Student: The target is a bacterial type II toxin-antitoxin system HicB family antitoxin: MKNIEMTAVFEPCDEGGFIAYVQEIPGINTQGETIEEAKENLADAVNLVFEEMRATIKKGRTSKLITQTMTFSF

The starting minibinder is: SEKKRYLKEFLKTLEDIEKMIEGEGEELSTSLKLQVVLAGGAIILKAKKYRSIRKGAVRVAKLVNKAKNVKEGLKIVREEMKRAREMIKAA

A model of the two together, with the target as the first chain:
């Protein structure tokens, strides 16, 4: 199974640490003291967004909707 | 001061999060956890010059996300509110 690739951006901050976001997903911002920490926090935030998006679609479904989990290969 | 203003904004955000958690049942919903992450991200952007505020915002988001229930979530937010109040007092 191949994962979808995204572009993580890390911005160094004046007092230290990094702000992190995903270029492809506006609105998610996190931070870490190191790039490794910022990366971990960013991954957690992205996973939560996708988890909520899946839950929101399921919650709003009607009996007329057909849904499937798919994996996209690149 | 600018830092004190952002600390007060962070504290207000934490108070709003506390109220949201109090409105949950026994478990924290994914919707609540996402709202906490998004609110923390907004503070991080606004107060990016102030490392202590960014650290507080990410800490509360991470810990609330891992909290096992509402009771633990409330404890986490209230501890962060205490830290924010101390920082305001020192600023």
């Amino acid at each position: 199974m191949k994962n979808i690739e995204m572009t993580a951006v890390f911005e160094p901050c004046d007092e230290g640490g990094f702000i992190a976001y995903v270029q492809e997903i506006p609105g998610i911002n996190t931070q870490g003291e190191t790039i490794e920490e910022a990366k971990e926090n960013l991954a957690d935030a992205v996973n939560l967004v996708f988890e909520e998006m899946r839950a929101t679609i399921k919650k709003g479904r009607t009996s007329k909707l057909i849904t499937q989990t798919m994996t996209f290969s690149f | 001061s600018e830092k004190k203003r952002y600390l007060k904004e962070f504290l207000k955000t934490l108070e709003d999060i506390e109220k949201m958690i109090e409105g949950e049942g026994e478990e924290l919903s994914t919707s609540l956890k996402l709202q906490v992450v998004l609110a923390g991200g907004a503070i991080i952007l606004k107060a990016k010059k102030y490392r202590s505020i960014r650290k507080g915002a990410v800490r509360v988001a991470k810990l609330v996300n891992k909290a096992k229930n509402v009771k633990e979530g409330l404890k986490i937010v209230r501890e962060e509110m205490k830290r924010a109040r101390e920082m305001i007092k020192a600023a």

Tutor: The structures and every effect on binding come from a computer model's assessment of the interface, not from measurement.

Student: The first mutant is K62R. The binder's Lys62, in helix 3, lies against the target's Asn41 and hydrogen-bonds to it. What does arginine do?

Tutor: Predicted affinity is essentially unchanged. Arginine makes the same contacts, so either long, flexible donor seems to serve. The template keeps lysine.

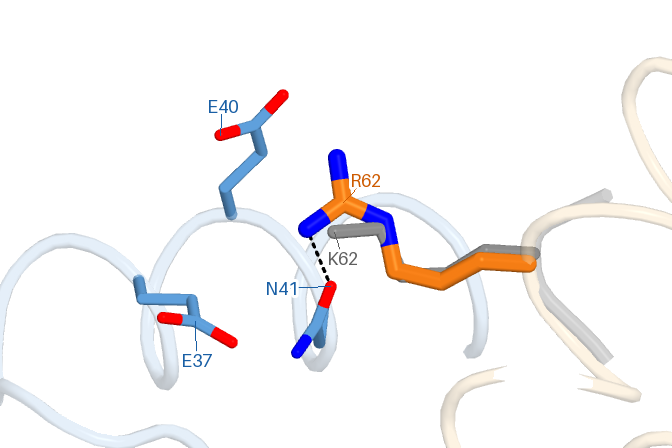
K62R near the target's Glu37, Glu40 and Asn41, with the old side chain in gray, the new one in orange and target residues in blue. Here and below, any dashes link polar atoms that lie close in one sampled model; the text counts only contacts that most of the models share.

Student: What about T30I/L45K in helix 2? Thr30 rests on the target's Glu51 and Glu52, and Leu45 on its Asn29.

Tutor: Predicted affinity rises, and this becomes the template. Both new residues keep the same partners, while the binder's Ser31 loses a backbone hydrogen bond to Glu52. Isoleucine may cover the glutamates' carbon stems better, or lysine may suit a polar neighbor on this acidic target, but their effects can't be separated.

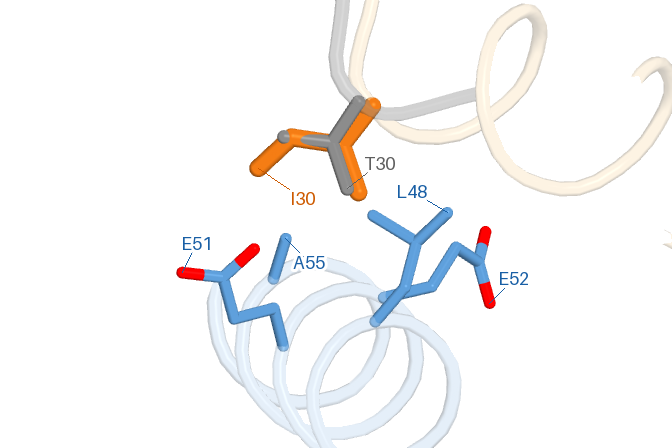
T30I beside the target's Leu48, Glu51, Glu52 and Ala55.

Student: K62H returns to the lysine that bonds to the target's Asn41. How does histidine fare?

Tutor: It lowers predicted affinity, so lysine stays. His62 hardly reaches Asn41 and the hydrogen bond disappears, although the binder's Ser31 regains its bond to Glu52. The ring is probably too short for the gap.

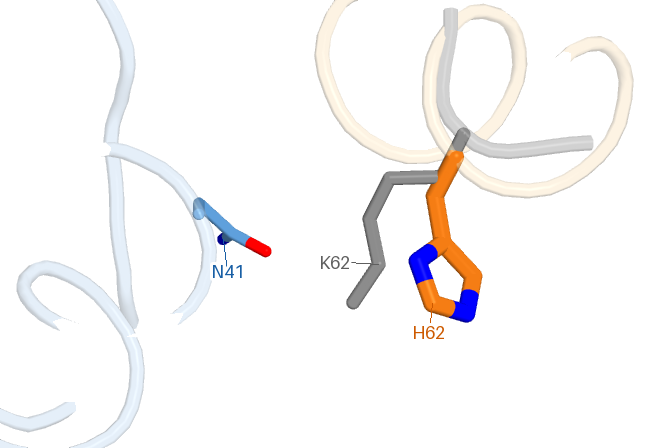
K62H with the target's Asn41.

Student: Next is L34Q/R54Y. What do the original residues touch?

Tutor: Leu34, in helix 2, nestles against the target's Leu48, Val49 and Glu52. Arg54, in helix 3, lies across its Cys13, Ile19 and Gln31, hydrogen-bonding to Gln31 and the Gly16 backbone. With both replaced, predicted affinity falls sharply and the mutant is dropped. The model cannot place the binder reliably, so there are no new contacts to read. Glutamine brings polarity to a greasy patch and tyrosine lacks arginine's branched donor group; either could be responsible.

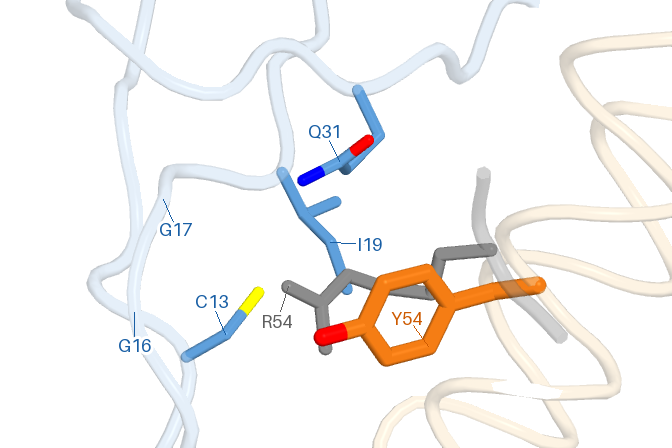
R54Y among the target's Cys13, Gly16, Gly17, Ile19 and Gln31.

Student: R54K/K55R swaps that arginine with its helix 3 neighbor, a lysine resting on the target's Glu33. What happens?

Tutor: There is a steep fall in predicted affinity, again without a trustworthy binding position, and the template stands. The net charge is the same, so positive charge alone seems insufficient. Lysine may be unable to bridge the target's Gly16 and Gln31, though Arg55 could also contribute.

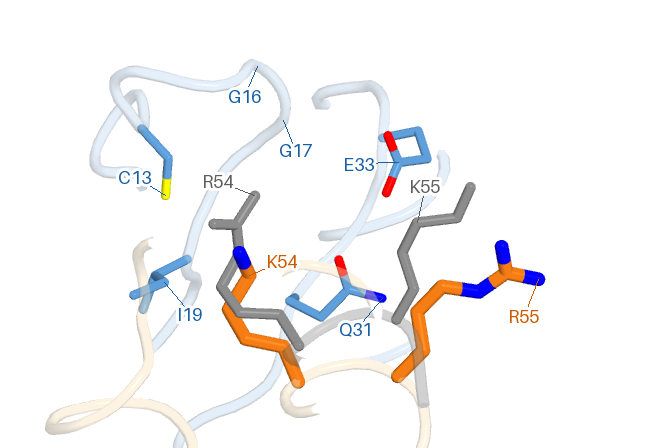
R54K/K55R with the target's Cys13, Gly16, Gly17, Ile19, Gln31 and Glu33.

Student: And V58Q? This helix 3 valine sits against the target's Gln31.

Tutor: Predicted affinity goes up, and Gln58 enters the template. It keeps that contact, hydrogen-bonds to the Gln31 backbone and extends to the target's Asn41. The binder's Val37 also picks up the target's Ala45, while Lys62 retains only its hydrogen bond to Asn41. The likely benefit is an amide long enough to satisfy a backbone group at the target's strand.

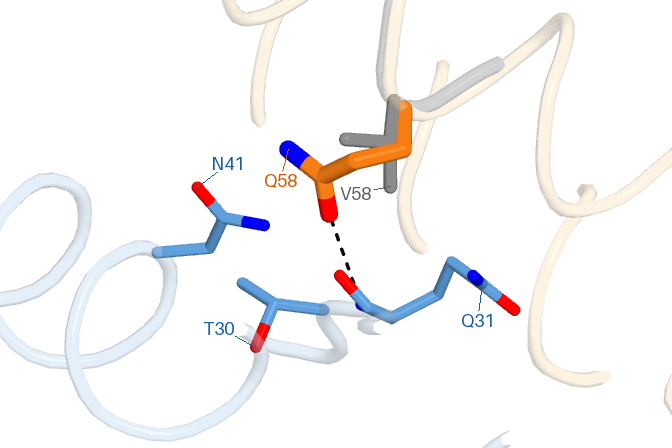
V58Q beside the target's Thr30, Gln31 and Asn41.

Student: K55H/Q58T replaces that glutamine, along with the lysine lying on the target's Glu33. What is the result?

Tutor: Predicted affinity falls, so neither is kept. His55 hydrogen-bonds to Glu33, and the binder's Arg54 gains a salt bridge to it. Thr58 bonds to Gln31, but no longer to its backbone, and loses Asn41; Val37 also leaves the target's Ala45. Threonine's shorter reach or the lost charge at 55 may outweigh the new bonds.

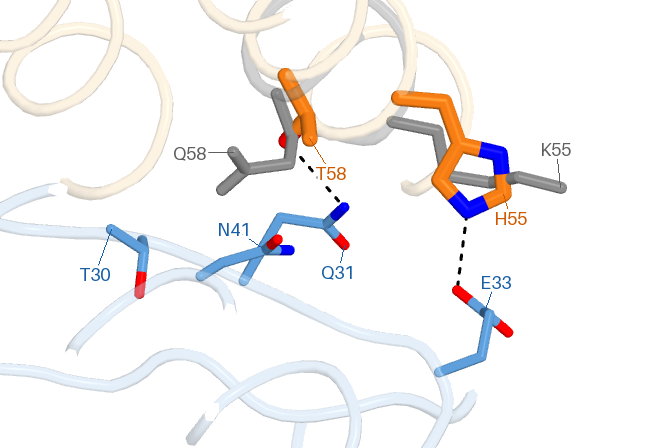
K55H/Q58T with the target's Thr30, Gln31, Glu33 and Asn41.

Student: How about R54W/K55R, at the arginine spanning the target's Gly16 and Gln31 and the lysine on its Glu33?

Tutor: Predicted affinity plunges, with no dependable model of the complex, and the mutant is set aside. Tryptophan is bulky and cannot copy arginine's hydrogen bonding. Every mutant lacking Arg54 has fared this way, which points to that residue, although each carries another substitution too.

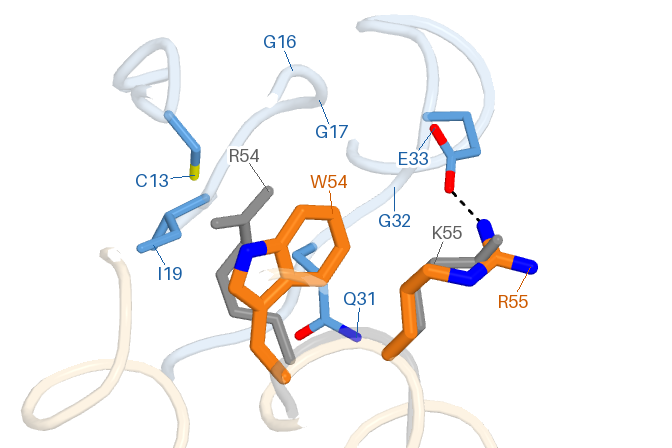
R54W/K55R among the target's Cys13, Gly16, Gly17, Ile19, Gln31, Gly32 and Glu33.

Student: Then comes K45P/Q58V. Lys45 touches the target's Asn29, and Gln58 engages its Gln31 and Asn41.

Tutor: The fall in predicted affinity is large, and the template holds. Pro45 still touches Asn29, but Val58 gives up the backbone bond and Asn41. The binder's Gly41 gains a backbone bond to Asn29 and its Lys48 settles against Glu11, while its Ile44 loses Gln31 and Val37 loses Ala45. Reverting to valine presumably undoes the earlier gain, and proline may add to the cost by distorting helix 2.

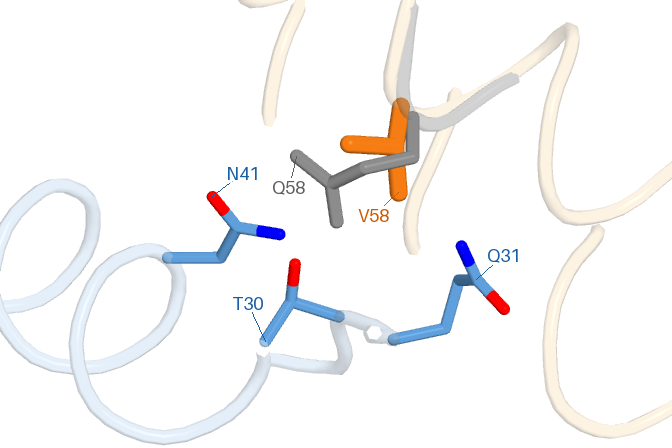
Q58V near the target's Thr30, Gln31 and Asn41.

Student: What of L34F/K48I? The binder's Leu34 covers the target's Leu48, Val49 and Glu52. The binder's Lys48, in a loop, forms a salt bridge with Glu11 and leans on Ile19.

Tutor: This pair brings predicted affinity down and is not retained. Phe34 keeps Val49 and Glu52 but loses the target's Leu48. Ile48 touches Cys13 and Ile19 but cannot form the salt bridge. Poorer fit, lost charge pairing or both could explain it.

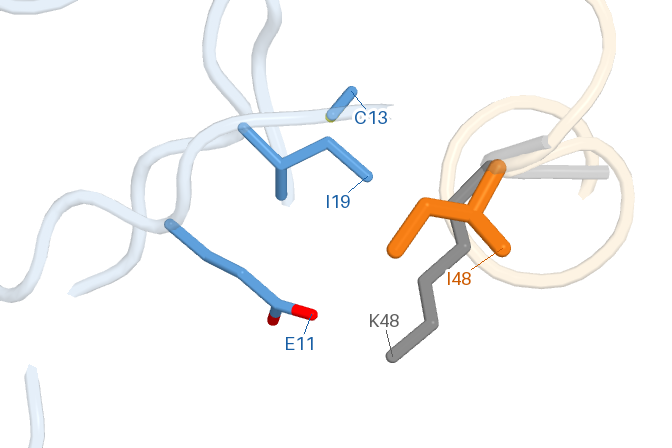
K48I with the target's Glu11, Cys13 and Ile19.

Student: K62Y puts tyrosine in place of the lysine hydrogen-bonded to the target's Asn41. Your call?

Tutor: Predicted affinity declines, and lysine remains. Tyr62 only grazes Asn41, and as with histidine, Ser31's bond to the target's Glu52 returns without compensating. Tyrosine is longer than histidine, so flexibility or positive charge probably matters beyond length alone.

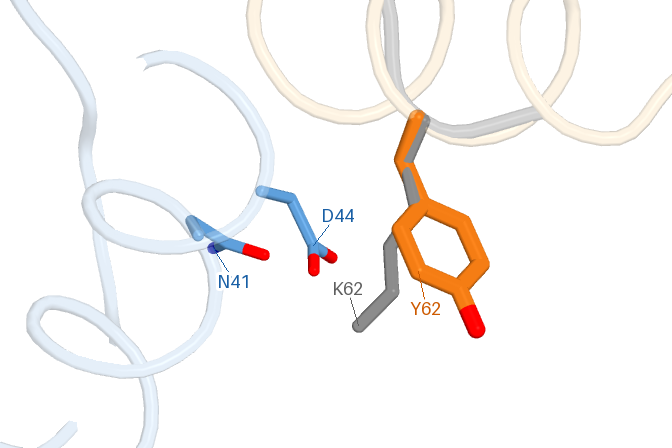
K62Y beside the target's Asn41 and Asp44.

Student: In the loop, Lys49 just brushes the target's Asp14 and Glu15. What does K49R do?

Tutor: It leaves predicted affinity about level, and the template is unchanged. Arg49 forms a salt bridge with Asp14, but such a pair may gain little if water competes for both charges.

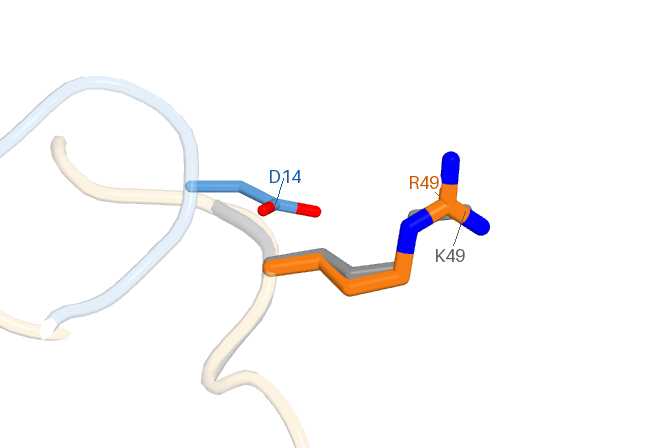
K49R with the target's Asp14.

Student: And I44V? This helix 2 isoleucine contacts the target's Ile19, Asn29, Thr30 and Gln31.

Tutor: Predicted affinity holds steady, so isoleucine stays. Valine keeps Ile19 and Gln31 and releases the others, while the binder's Gln58 picks up Thr30. A smaller branched hydrophobe apparently covers what matters here.

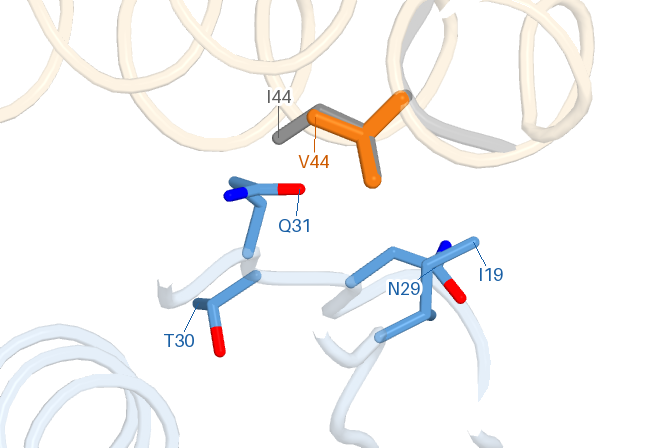
I44V among the target's Ile19, Asn29, Thr30 and Gln31.

Student: S31H/K49R changes two lightly engaged residues: Ser31 in helix 2, near the target's Glu52, and Lys49, near its Asp14 and Glu15.

Tutor: There is no real shift in predicted affinity, and neither is adopted. His31 hydrogen-bonds to Glu52, and Arg49 again pairs with Asp14. Since K49R alone is neutral, histidine seems to add little either.

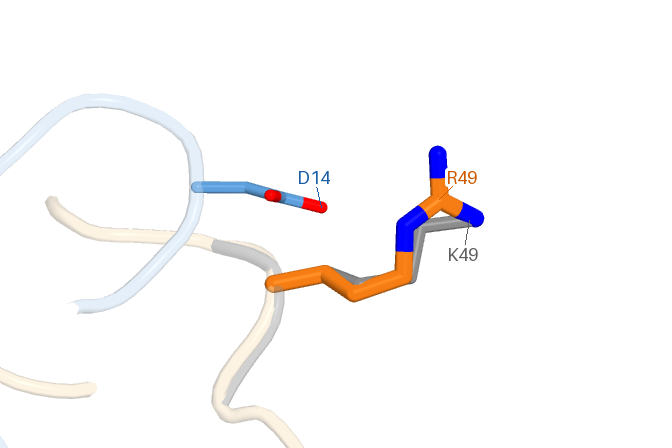
K49R next to the target's Asp14.

Student: What about L38K/N65R? Leu38, in helix 2, skims the target's Gly27 and Ile28, and Asn65, in helix 3, scarcely meets its Leu48.

Tutor: Predicted affinity rises, making this the template. Lys38 rests on Ile28. Arg65 lies along the target's Leu48, hydrogen-bonds to the Asp44 backbone and forms a salt bridge with Glu51, although the binder's Val37 loses Ala45. Arginine's carbon stem and charged tip look well matched to this greasy and acidic spot, but neither substitution is tested alone.

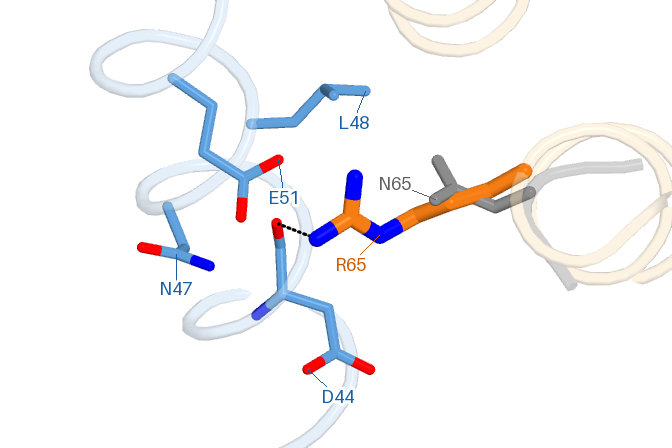
N65R with the target's Asp44, Asn47, Leu48 and Glu51.

Student: I17M/G73A alters helices 1 and 4, where neither residue has lasting contact with the target. What follows?

Tutor: Predicted affinity stays about the same, and the template is kept. Met17 and Ala73 make no lasting contact either, which probably explains it.

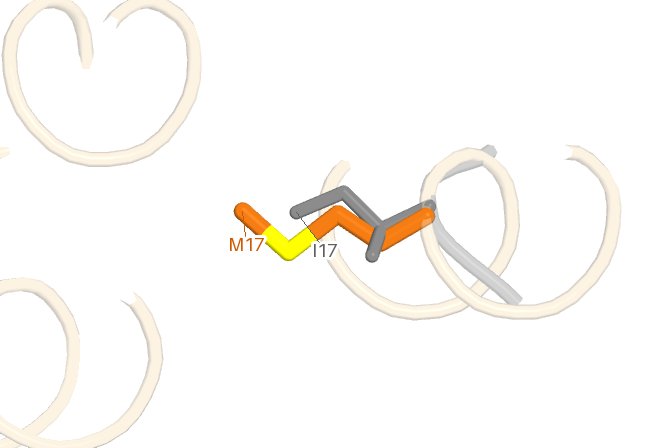
I17M, with no target residue close enough to be drawn.

Student: Which design comes out best overall?

Tutor: The one carrying T30I/L38K/L45K/V58Q/N65R, with a confidently modelled interface and predicted affinity far above the start: SEKKRYLKEFLKTLEDIEKMIEGEGEELSISLKLQVVKAGGAIIKKAKKYRSIRKGAQRVAKLVRKAKNVKEGLKIVREEMKRAREMIKAA

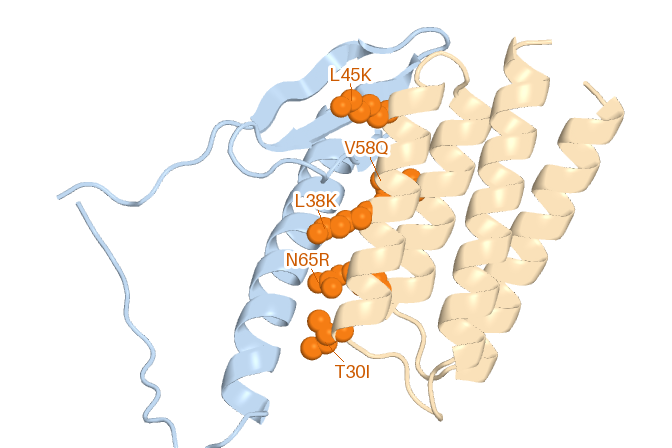
The whole final complex, with the target in pale blue, the binder in pale orange and side chains that differ from the start as orange spheres.

Student: So what does this target want from a binder?

Tutor: The predictions favor aliphatic side chains on helix 2 and long polar or positive ones on helix 3. The binder's Leu34 and Val37, with the stem of Lys33, cover the target's helical patch around Leu48, while isoleucine or valine at 44 covers its Ile19 and Gln31.

Arg54 appears to anchor the binder at the target's strands, with Lys48 pairing with Glu11, and Arg51 and Lys55 meeting Glu33. Glutamine at 58, reaching the Gln31 backbone, is the clearest single gain, and lysine or arginine at 62 suits Asn41. Ile30 with Lys45, and Lys38 with Arg65, are favored as pairs.

The predictions argue against rings at 62 and short side chains at 58. With less certainty, since these changes came in pairs, they also argue against replacing Arg54, Leu34 or Lys48 and against proline in helix 2. Extra polar bonds from binder positions 31 and 49 bring no clear predicted benefit.